Remodelling a Nanobody Interface on Immunity Protein 50

The surface covered in this case is a shallow patch on bacterial Immunity protein 50, built mostly from loops, with short stretches of strand and helix at its edges. It is mixed in character: greasy side chains lie beside exposed backbone, and an acidic residue sits close to the middle. The binder is a nanobody, a single antibody domain that reaches its target mainly through three loops, CDR1, CDR2 and CDR3. All structures and outcomes described here were computed, not measured, and whether any of these designs truly binds is unknown.

Target, Immunity protein 50: MEGRNMKWFEKAIGKEKIIYMFNGNIDVNEIYLHKILFYDYTLTIFFHILNIPQEFPKKWNDNDFNAISMQLSFSDVNYFNVHGKNLFNKIGKLNISVDNNIVKMNFAGDDVNIICESDFYFIDNITPNFINIEESIN

Starting nanobody: QVQLQESGGGLVQPGGSLRLSCAASGTNHKIYAMGWYRQAPGKERELVASIFYSGSTTYAESVEGRFTISRDNVKNTLYLQMNSLKPEDTAMYYCRDKLRNSWGQGTQVTVSS

A model of the two together, with the target as the first chain:
Amino acid sequence: MEGRNMKWFEKAIGKEKIIYMFNGNIDVNEIYLHKILFYDYTLTIFFHILNIPQEFPKKWNDNDFNAISMQLSFSDVNYFNVHGKNLFNKIGKLNISVDNNIVKMNFAGDDVNIICESDFYFIDNITPNFINIEESIN
Amino acid sequence: QVQLQESGGGLVQPGGSLRLSCAASGTNHKIYAMGWYRQAPGKERELVASIFYSGSTTYAESVEGRFTISRDNVKNTLYLQMNSLKPEDTAMYYCRDKLRNSWGQGTQVTVSS
Repeated sequence: MEGRNMKWFEKAIGKEKIIYMFNGNIDVNEIYLHKILFYDYTLTIFFHILNIPQEFPKKWNDNDFNAISMQLSFSDVNYFNVHGKNLFNKIGKLNISVDNNIVKMNFAGDDVNIICESDFYFIDNITPNFINIEESIN
Repeated sequence: QVQLQESGGGLVQPGGSLRLSCAASGTNHKIYAMGWYRQAPGKERELVASIFYSGSTTYAESVEGRFTISRDNVKNTLYLQMNSLKPEDTAMYYCRDKLRNSWGQGTQVTVSS
């Protein structure tokens, strides 16, 4: 029996935000990883979604934006690994699955790879944002 | 660094149509999130239409239903189809690469009888 792939947010605490704002139709296949913070067995990631879905809150049109900024937290982390060669290219794909009650997260970028295993994950904040990605080195 | 060049502006009668183009060039000219903005004399520059990397579009209320933003990812060219033009649409129109914060020099649209 072949099943559907689980959506990245499906087991998140706070998934109602994704359903309400985007009708469940937002992906994390191309994100800009802005910041990671590991403190007290909690990994928090801050990233910008560049693939803006067709459906989003109408009031966001009141201001100019070019990305959706998101904060996720992974709590009760029992495995955390960051491997990277170059800190300048942080665009990549975010993968989240749950297997045997273990949340498995992987960020796969060209230059940075992050792996995290935790008990829970939360959708903390979602906001429209105007970001600027610098292309040249001064 | 992306460079943007608008074209297609001009003088048109009310009810007429124009199609603006914005060609991207430079060392890395793939276009992502893009927008058309306009500025009438004595007014602030305002966002007219946006297109995002995903292809999603948004429009200012004043132009919705009359203007259509689109892009050609092969030619890296942004378009604005403007139909049912009104005198209030008279402005200098600019394209912008919103991710790189790069602006074109503008093309004038004048709607007058």

Residues are numbered sequentially along each chain, not by an antibody scheme. In the starting model, the binder's CDR3 residues Arg96 and Lys98 both formed salt bridges with the target's Asp64. Its CDR2 lay along the target's 50s loop, with Phe52 against Ile52 and Phe65, and Thr58 against Phe56 and Asn61. The binder's Leu99 met the target's Ile131 and Ile133. This design was the first template; a variant replaced it only if its predicted binding was stronger.

1. The first round combined F52G, K98R and N101G. In the template, the binder's Phe52 lay against the target's Ile52 and Phe65. Lys98 paired with Asp64, bonded to the backbone of Phe65 and lay against Asn66 and Phe130, while Asn101 made slight contact with Asn132. Predicted binding was far weaker, and the template stayed. The model gave no reliable placement for the variant. Glycine has no side chain to fill Phe52's place, a probable cost, but the three changes cannot be separated.

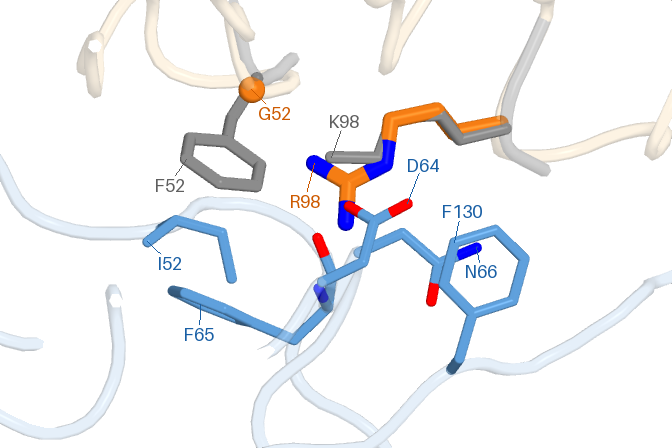
F52G and K98R laid onto the template's pose near the target's Ile52, Asp64, Phe65, Asn66 and Phe130, with old side chains gray, new ones orange and target residues blue. Dashes in these pictures mark polar contacts in a single prediction; the discussion ignores those that don't recur across predictions.

2. Next came a single change in CDR3, R96I. The binder's Arg96 formed a salt bridge with the target's Asp64 and rested against Phe130. Predicted affinity fell sharply, so the template was kept. No dependable new contacts could be read from the model. Isoleucine can still offer a greasy surface but carries no charge, so the likely loss was the pairing with Asp64.

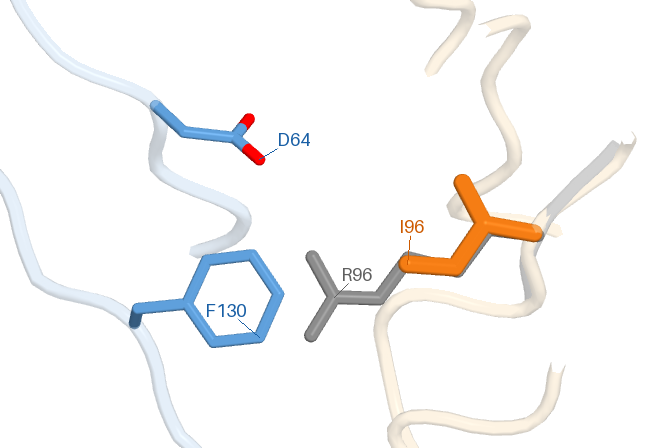
R96I laid onto the template's pose beside the target's Asp64 and Phe130.

3. This round changed CDR2 alone, with S54K. The side chain of the binder's Ser54 hydrogen-bonded to the backbone of the target's Ile52. The result was a large predicted loss, and the template was unchanged. The variant's position was too uncertain to interpret. Lysine is much longer than serine and charged, and may have been hard to accommodate here.

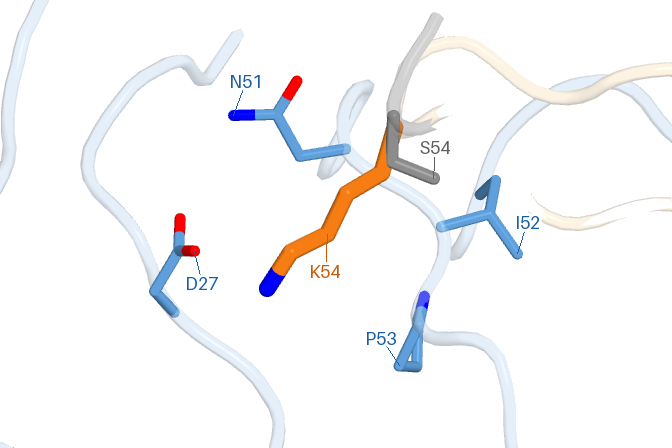
S54K laid onto the template's pose near the target's Asp27, Asn51, Ile52 and Pro53.

4. Round 4 made one change, K98T. Lys98 linked several parts of the site: a salt bridge with the target's Asp64, a side-chain bond to the backbone of Phe65, a bond from its own backbone to Asn66, and contact with Phe130. Predicted binding became far weaker, leaving the template in place. The new contacts could not be assigned with confidence. Threonine is polar but short and uncharged, so it probably could not replace the pairing with Asp64.

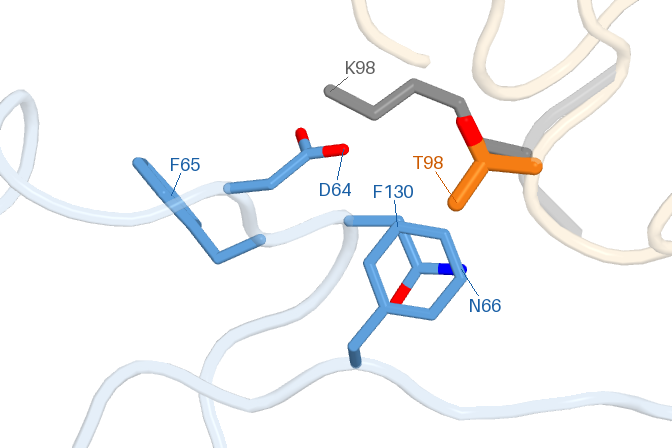
K98T laid onto the template's pose among the target's Asp64, Phe65, Asn66 and Phe130.

5. Two changes were made together, F52M and N101Y. The binder's Phe52 covered the target's Ile52 and Phe65, and Asn101 touched Asn132 only lightly. Predicted affinity dropped by a wide margin, and the template remained. The model did not settle on a trustworthy arrangement. Methionine is greasy but not aromatic, while tyrosine is far bulkier than asparagine; either could have contributed, and the pair does not show which.

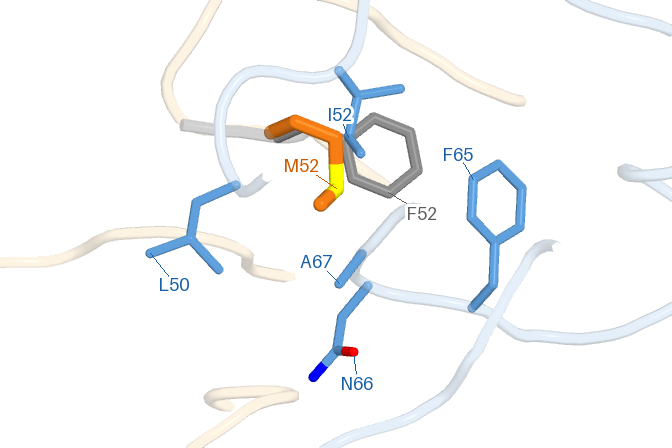
F52M laid onto the template's pose near the target's Leu50, Ile52, Phe65, Asn66 and Ala67.

6. F52I and K98V were combined in the next round. Phe52 supplied the contact with the target's Ile52 and Phe65, and Lys98 supplied the salt bridge with Asp64 along with its neighbouring bonds. Again there was a large predicted loss, with the template retained. No replacement contacts were clear. Valine removes the positive charge facing Asp64, a plausible cause, though the change at Phe52 may have added to it.

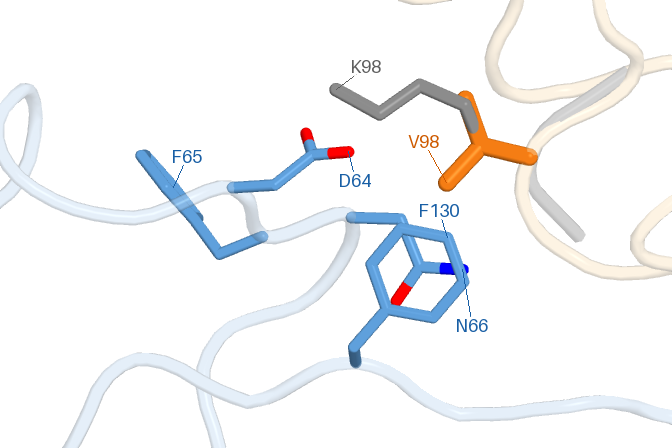
K98V laid onto the template's pose beside the target's Asp64, Phe65, Asn66 and Phe130.

7. Here K98G stood alone. It replaced the same lysine that paired with the target's Asp64, bonded to Phe65 and Asn66, and lay against Phe130. Predicted binding was far weaker than the template's, which was carried forward. The variant had no well-defined pose. Glycine offers neither charge nor side chain, so losing the side-chain contacts probably explains much of the fall.

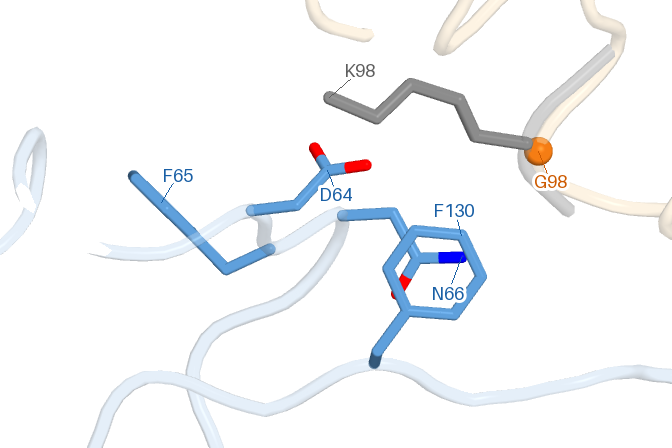
K98G laid onto the template's pose near the target's Asp64, Phe65, Asn66 and Phe130.

8. Two CDR2 neighbours changed in this round, F52M and Y53V. Phe52 contacted the target's Ile52 and Phe65, whereas Tyr53 only grazed Glu30 and Asn51. Predicted affinity fell heavily, and the template stood. The model was again too unsure to supply new contacts. Because Tyr53 did so little in the template, the loss of aromatic Phe52 is the likelier cause, but the round does not prove it.

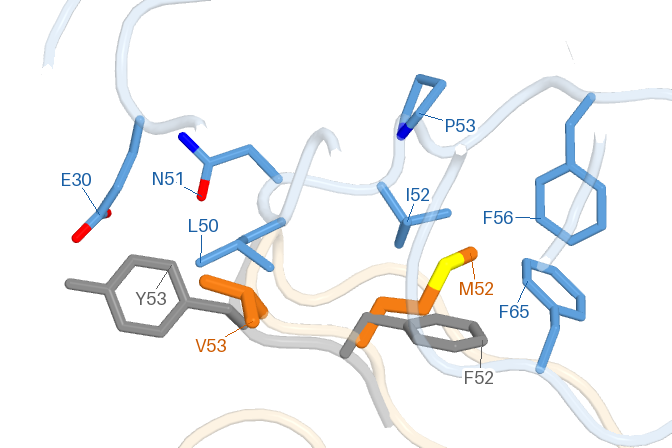
F52M and Y53V laid onto the template's pose near the target's Glu30, Leu50, Asn51, Ile52, Pro53, Phe56 and Phe65.

9. Round 9 placed tyrosine at two positions, through F52Y and K98Y. The old Phe52 lay against the target's Ile52 and Phe65; the old Lys98 paired with Asp64 and reached Phe65, Asn66 and Phe130. The outcome was a severe predicted loss, with no change of template. The new side chains could not be placed reliably. F52Y keeps an aromatic ring, so the missing lysine charge may have mattered more, though the two effects remain mixed.

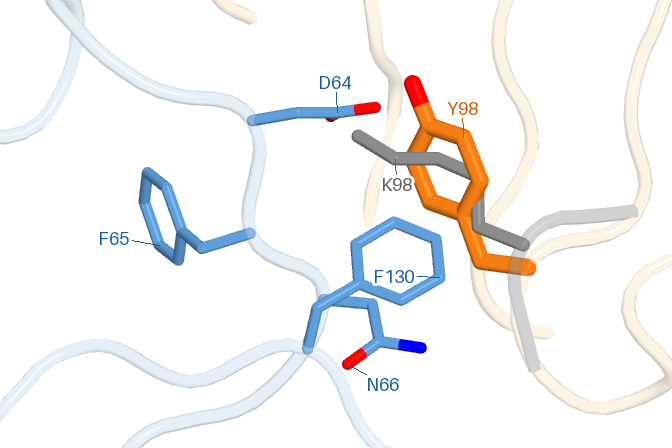
K98Y laid onto the template's pose beside the target's Asp64, Phe65, Asn66 and Phe130.

10. F52D and K98V were made together. They replaced the aromatic contact with the target's Ile52 and Phe65, and the lysine that held Asp64. Predicted binding was weaker, a plain loss rather than a large one, and the template stayed. No confident set of new contacts emerged. Putting a negative charge against greasy residues while removing a positive one near Asp64 would be expected to hurt; why the fall was milder than in earlier rounds is not explained.

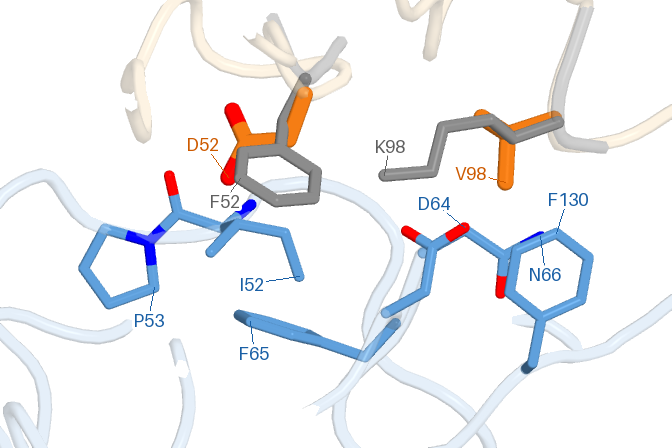
F52D and K98V laid onto the template's pose near the target's Ile52, Pro53, Asp64, Phe65, Asn66 and Phe130.

11. This round joined A33N in CDR1 with R96D in CDR3. The binder's Ala33 sat against the target's Asn66, and Arg96 formed its salt bridge with Asp64 while touching Phe130. Predicted affinity was far lower, so the template was kept. The resulting contacts were not dependable. R96D sets a negative residue near the target's own aspartate, where repulsion is likely, although A33N may have contributed.

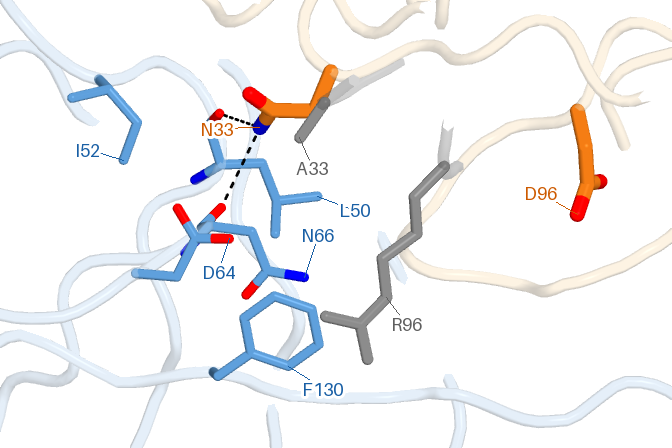
A33N and R96D near the target's Leu50, Ile52, Asp64, Asn66 and Phe130.

12. A lone CDR2 change followed, S54N. Ser54 still made its side-chain bond to the backbone of the target's Ile52. This brought a large predicted gain, and the variant became the new template. Asn54 now lay against the target's Asn51, and its backbone bonded to Gln54. Nearby, the binder's Leu99 gained contact with Asn66 and lost it with Ile131. Asparagine is larger than serine but uncharged, so it may have added contact without the burden of a charge.

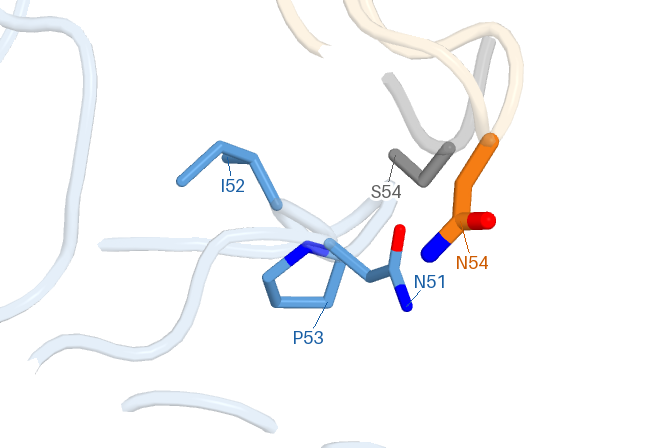
S54N near the target's Asn51, Ile52 and Pro53.

13. S56A and N101D were tried together on the new template. Ser56 bonded through its side chain to the backbone of the target's Ile52 and Pro53 and lay against Gln54; Asn101 had only slight contact with Asn132. Predicted binding was stronger, and this variant became the template. Ala56 kept the contact with Gln54 but not the hydrogen bonds, Asp101 still touched Asn132 lightly, and the binder's Lys30 gained a bond to Asn51. Alanine may be easier to bury than serine, but the gain belongs to the pair.

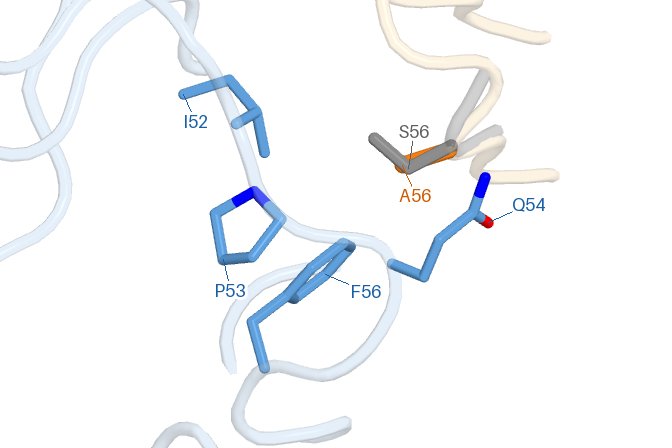
S56A near the target's Ile52, Pro53, Gln54 and Phe56.

14. Three changes came next: H29L, N54S and L99N. His29 brushed the target's Ser136, Ile137 and Asn138. Asn54 bonded through its backbone to Gln54. Leu99 lay against Leu50, Asn66 and Ile133, with backbone pairing to Ile133. There was a clear predicted gain, giving a new template. Leu29 made no steady contact, Ser54 bonded to the backbone of Ile52 and met Pro53, and Asn99 kept only the backbone pairing. The binder's Tyr32 moved from Glu30 to Asn51, Phe52 added contact with Phe56, and Lys30 lost its bonds to Glu30 and Asn51. The contacts do not show which change helped.

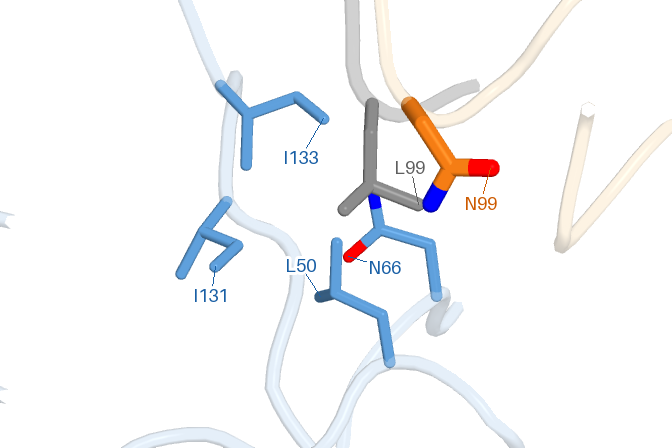
L99N near the target's Leu50, Asn66, Ile131 and Ile133.

15. Round 15 tested A56E by itself. The binder's Ala56 lay against the target's Gln54 and Phe56. Predicted affinity fell sharply, and the template held. Glu56 kept both of those contacts and even gained a salt bridge with the target's Lys58, so the listed contacts do not explain the loss.

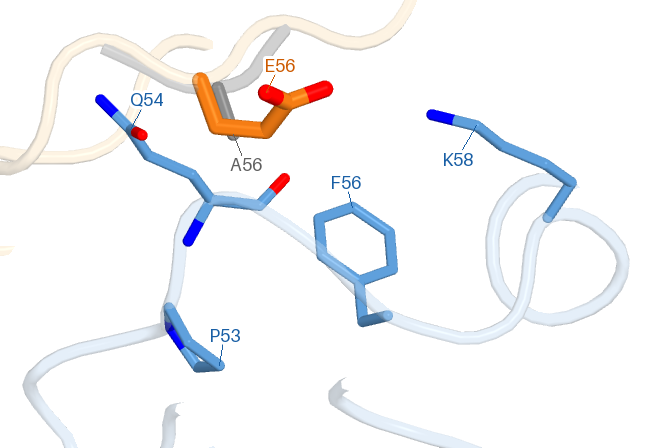
A56E near the target's Pro53, Gln54, Phe56 and Lys58.

16. A56W and T58I were combined. Ala56 met the target's Gln54 and Phe56, while Thr58 lay against Phe56 and Asn61. The pair gave a large predicted loss, and the template was retained. No convincing new placement was found. Tryptophan is far larger than alanine and may have crowded the site, but the effect of T58I cannot be set apart.

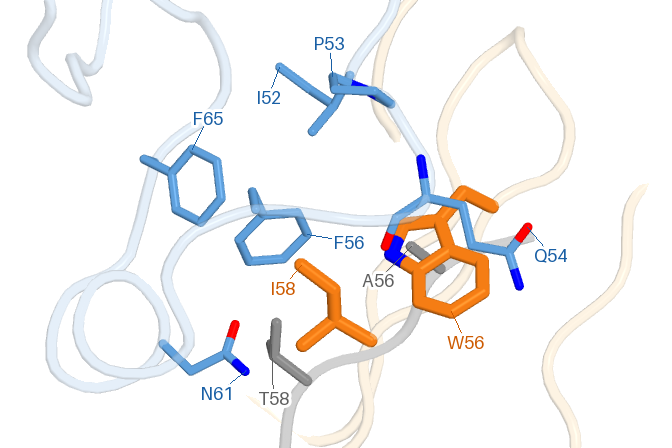
A56W and T58I near the target's Ile52, Pro53, Gln54, Phe56, Asn61 and Phe65.

17. This round brought together Y32W, F52V and D101Y. The binder's Tyr32 hydrogen-bonded to the target's Glu30 and lay against Leu50 and Asn51; Phe52 covered Ile52, Phe56 and Phe65; Asp101 slightly touched Asn132. Predicted binding was far weaker, leaving the template as it was. The variant's contacts were unresolved. Valine is smaller than phenylalanine and lacks its ring, a likely handicap, though any of the three changes could share the blame.

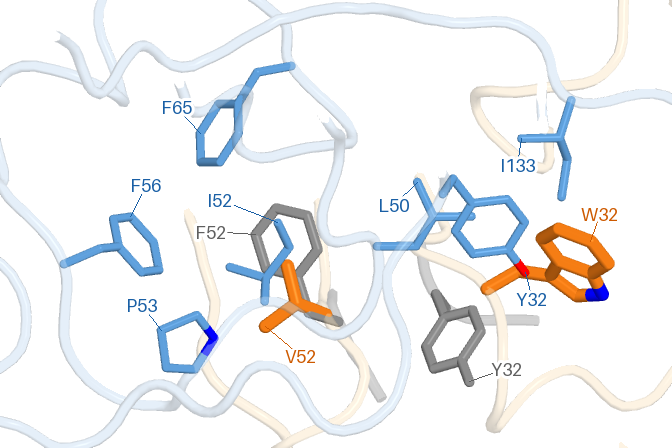
Y32W and F52V laid onto the template's pose near the target's Tyr32, Leu50, Ile52, Pro53, Phe56, Phe65 and Ile133.

18. Y32D and S50D were paired. Tyr32 bonded to the target's Glu30 and lay against Leu50 and Asn51, while Ser50 had minor contact with Asp64. A steep predicted loss followed, and the template was not replaced. The model offered no firm new contacts. Both changes put negative charge near acidic target residues, so repulsion is a reasonable inference, without showing which mattered more.

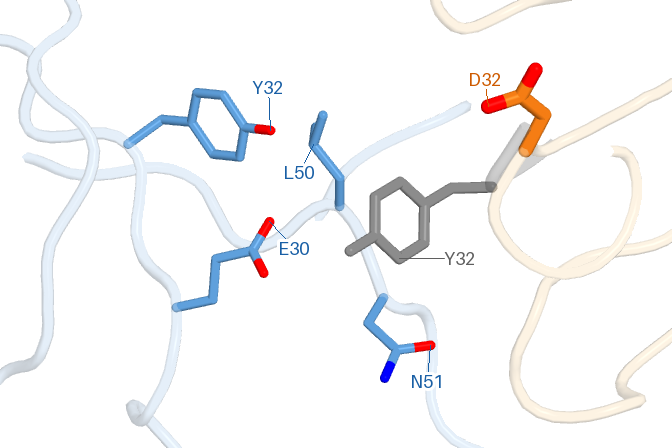
Y32D laid onto the template's pose near the target's Glu30, Tyr32, Leu50 and Asn51.

The best design overall was the one from round 14, with a large predicted gain over the start. It differed by H29L, S56A, L99N and N101D; position 54 had returned to serine.

Final nanobody: QVQLQESGGGLVQPGGSLRLSCAASGTNLKIYAMGWYRQAPGKERELVASIFYSGATTYAESVEGRFTISRDNVKNTLYLQMNSLKPEDTAMYYCRDKNRDSWGQGTQVTVSS

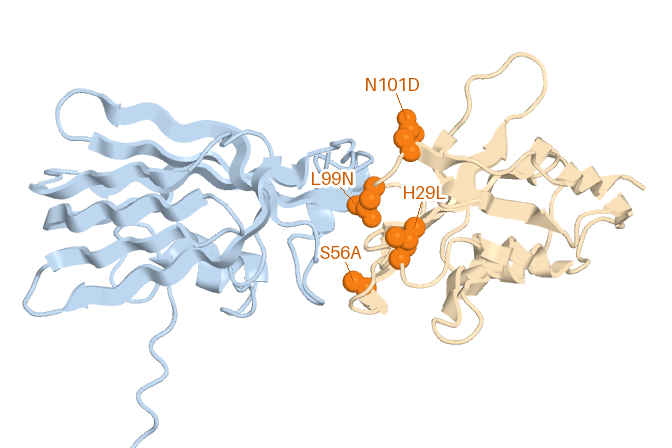
The whole final complex, with the target pale blue, the binder pale orange and the side chains that differ from the start shown as orange spheres.

What the predictions favor on this target is, first, positive charge facing Asp64. Arg96 and Lys98 carried it, and uncharged replacements made alone, isoleucine at 96 and threonine or glycine at 98, brought large predicted losses. Arginine at 98 was tried only alongside other changes, so it remains unsettled. Position 52 appears to want phenylalanine against Ile52, Phe56 and Phe65: every substitute accompanied a predicted loss, but none was tested alone.

Along the target's 50s loop, the predictions favor small or modest uncharged side chains. At position 54, asparagine alone improved on serine, serine later returned within a better combination, and lysine fared badly. At 56, alanine is preferred over glutamate, and probably over tryptophan, which was tested only with T58I. Tyr32 seems worth keeping for its contacts with Glu30, Leu50 and Asn51, though its replacements always had company. At 99, asparagine is acceptable within the winning combination, where the backbone pairing with Ile133 survived. Tyr37 and Leu47, both touching Asp64, were never varied, so their importance is untested. The changes to avoid first are those that remove positive charge facing Asp64, and added negative charge beside Asp64 or Glu30 also looks unwise.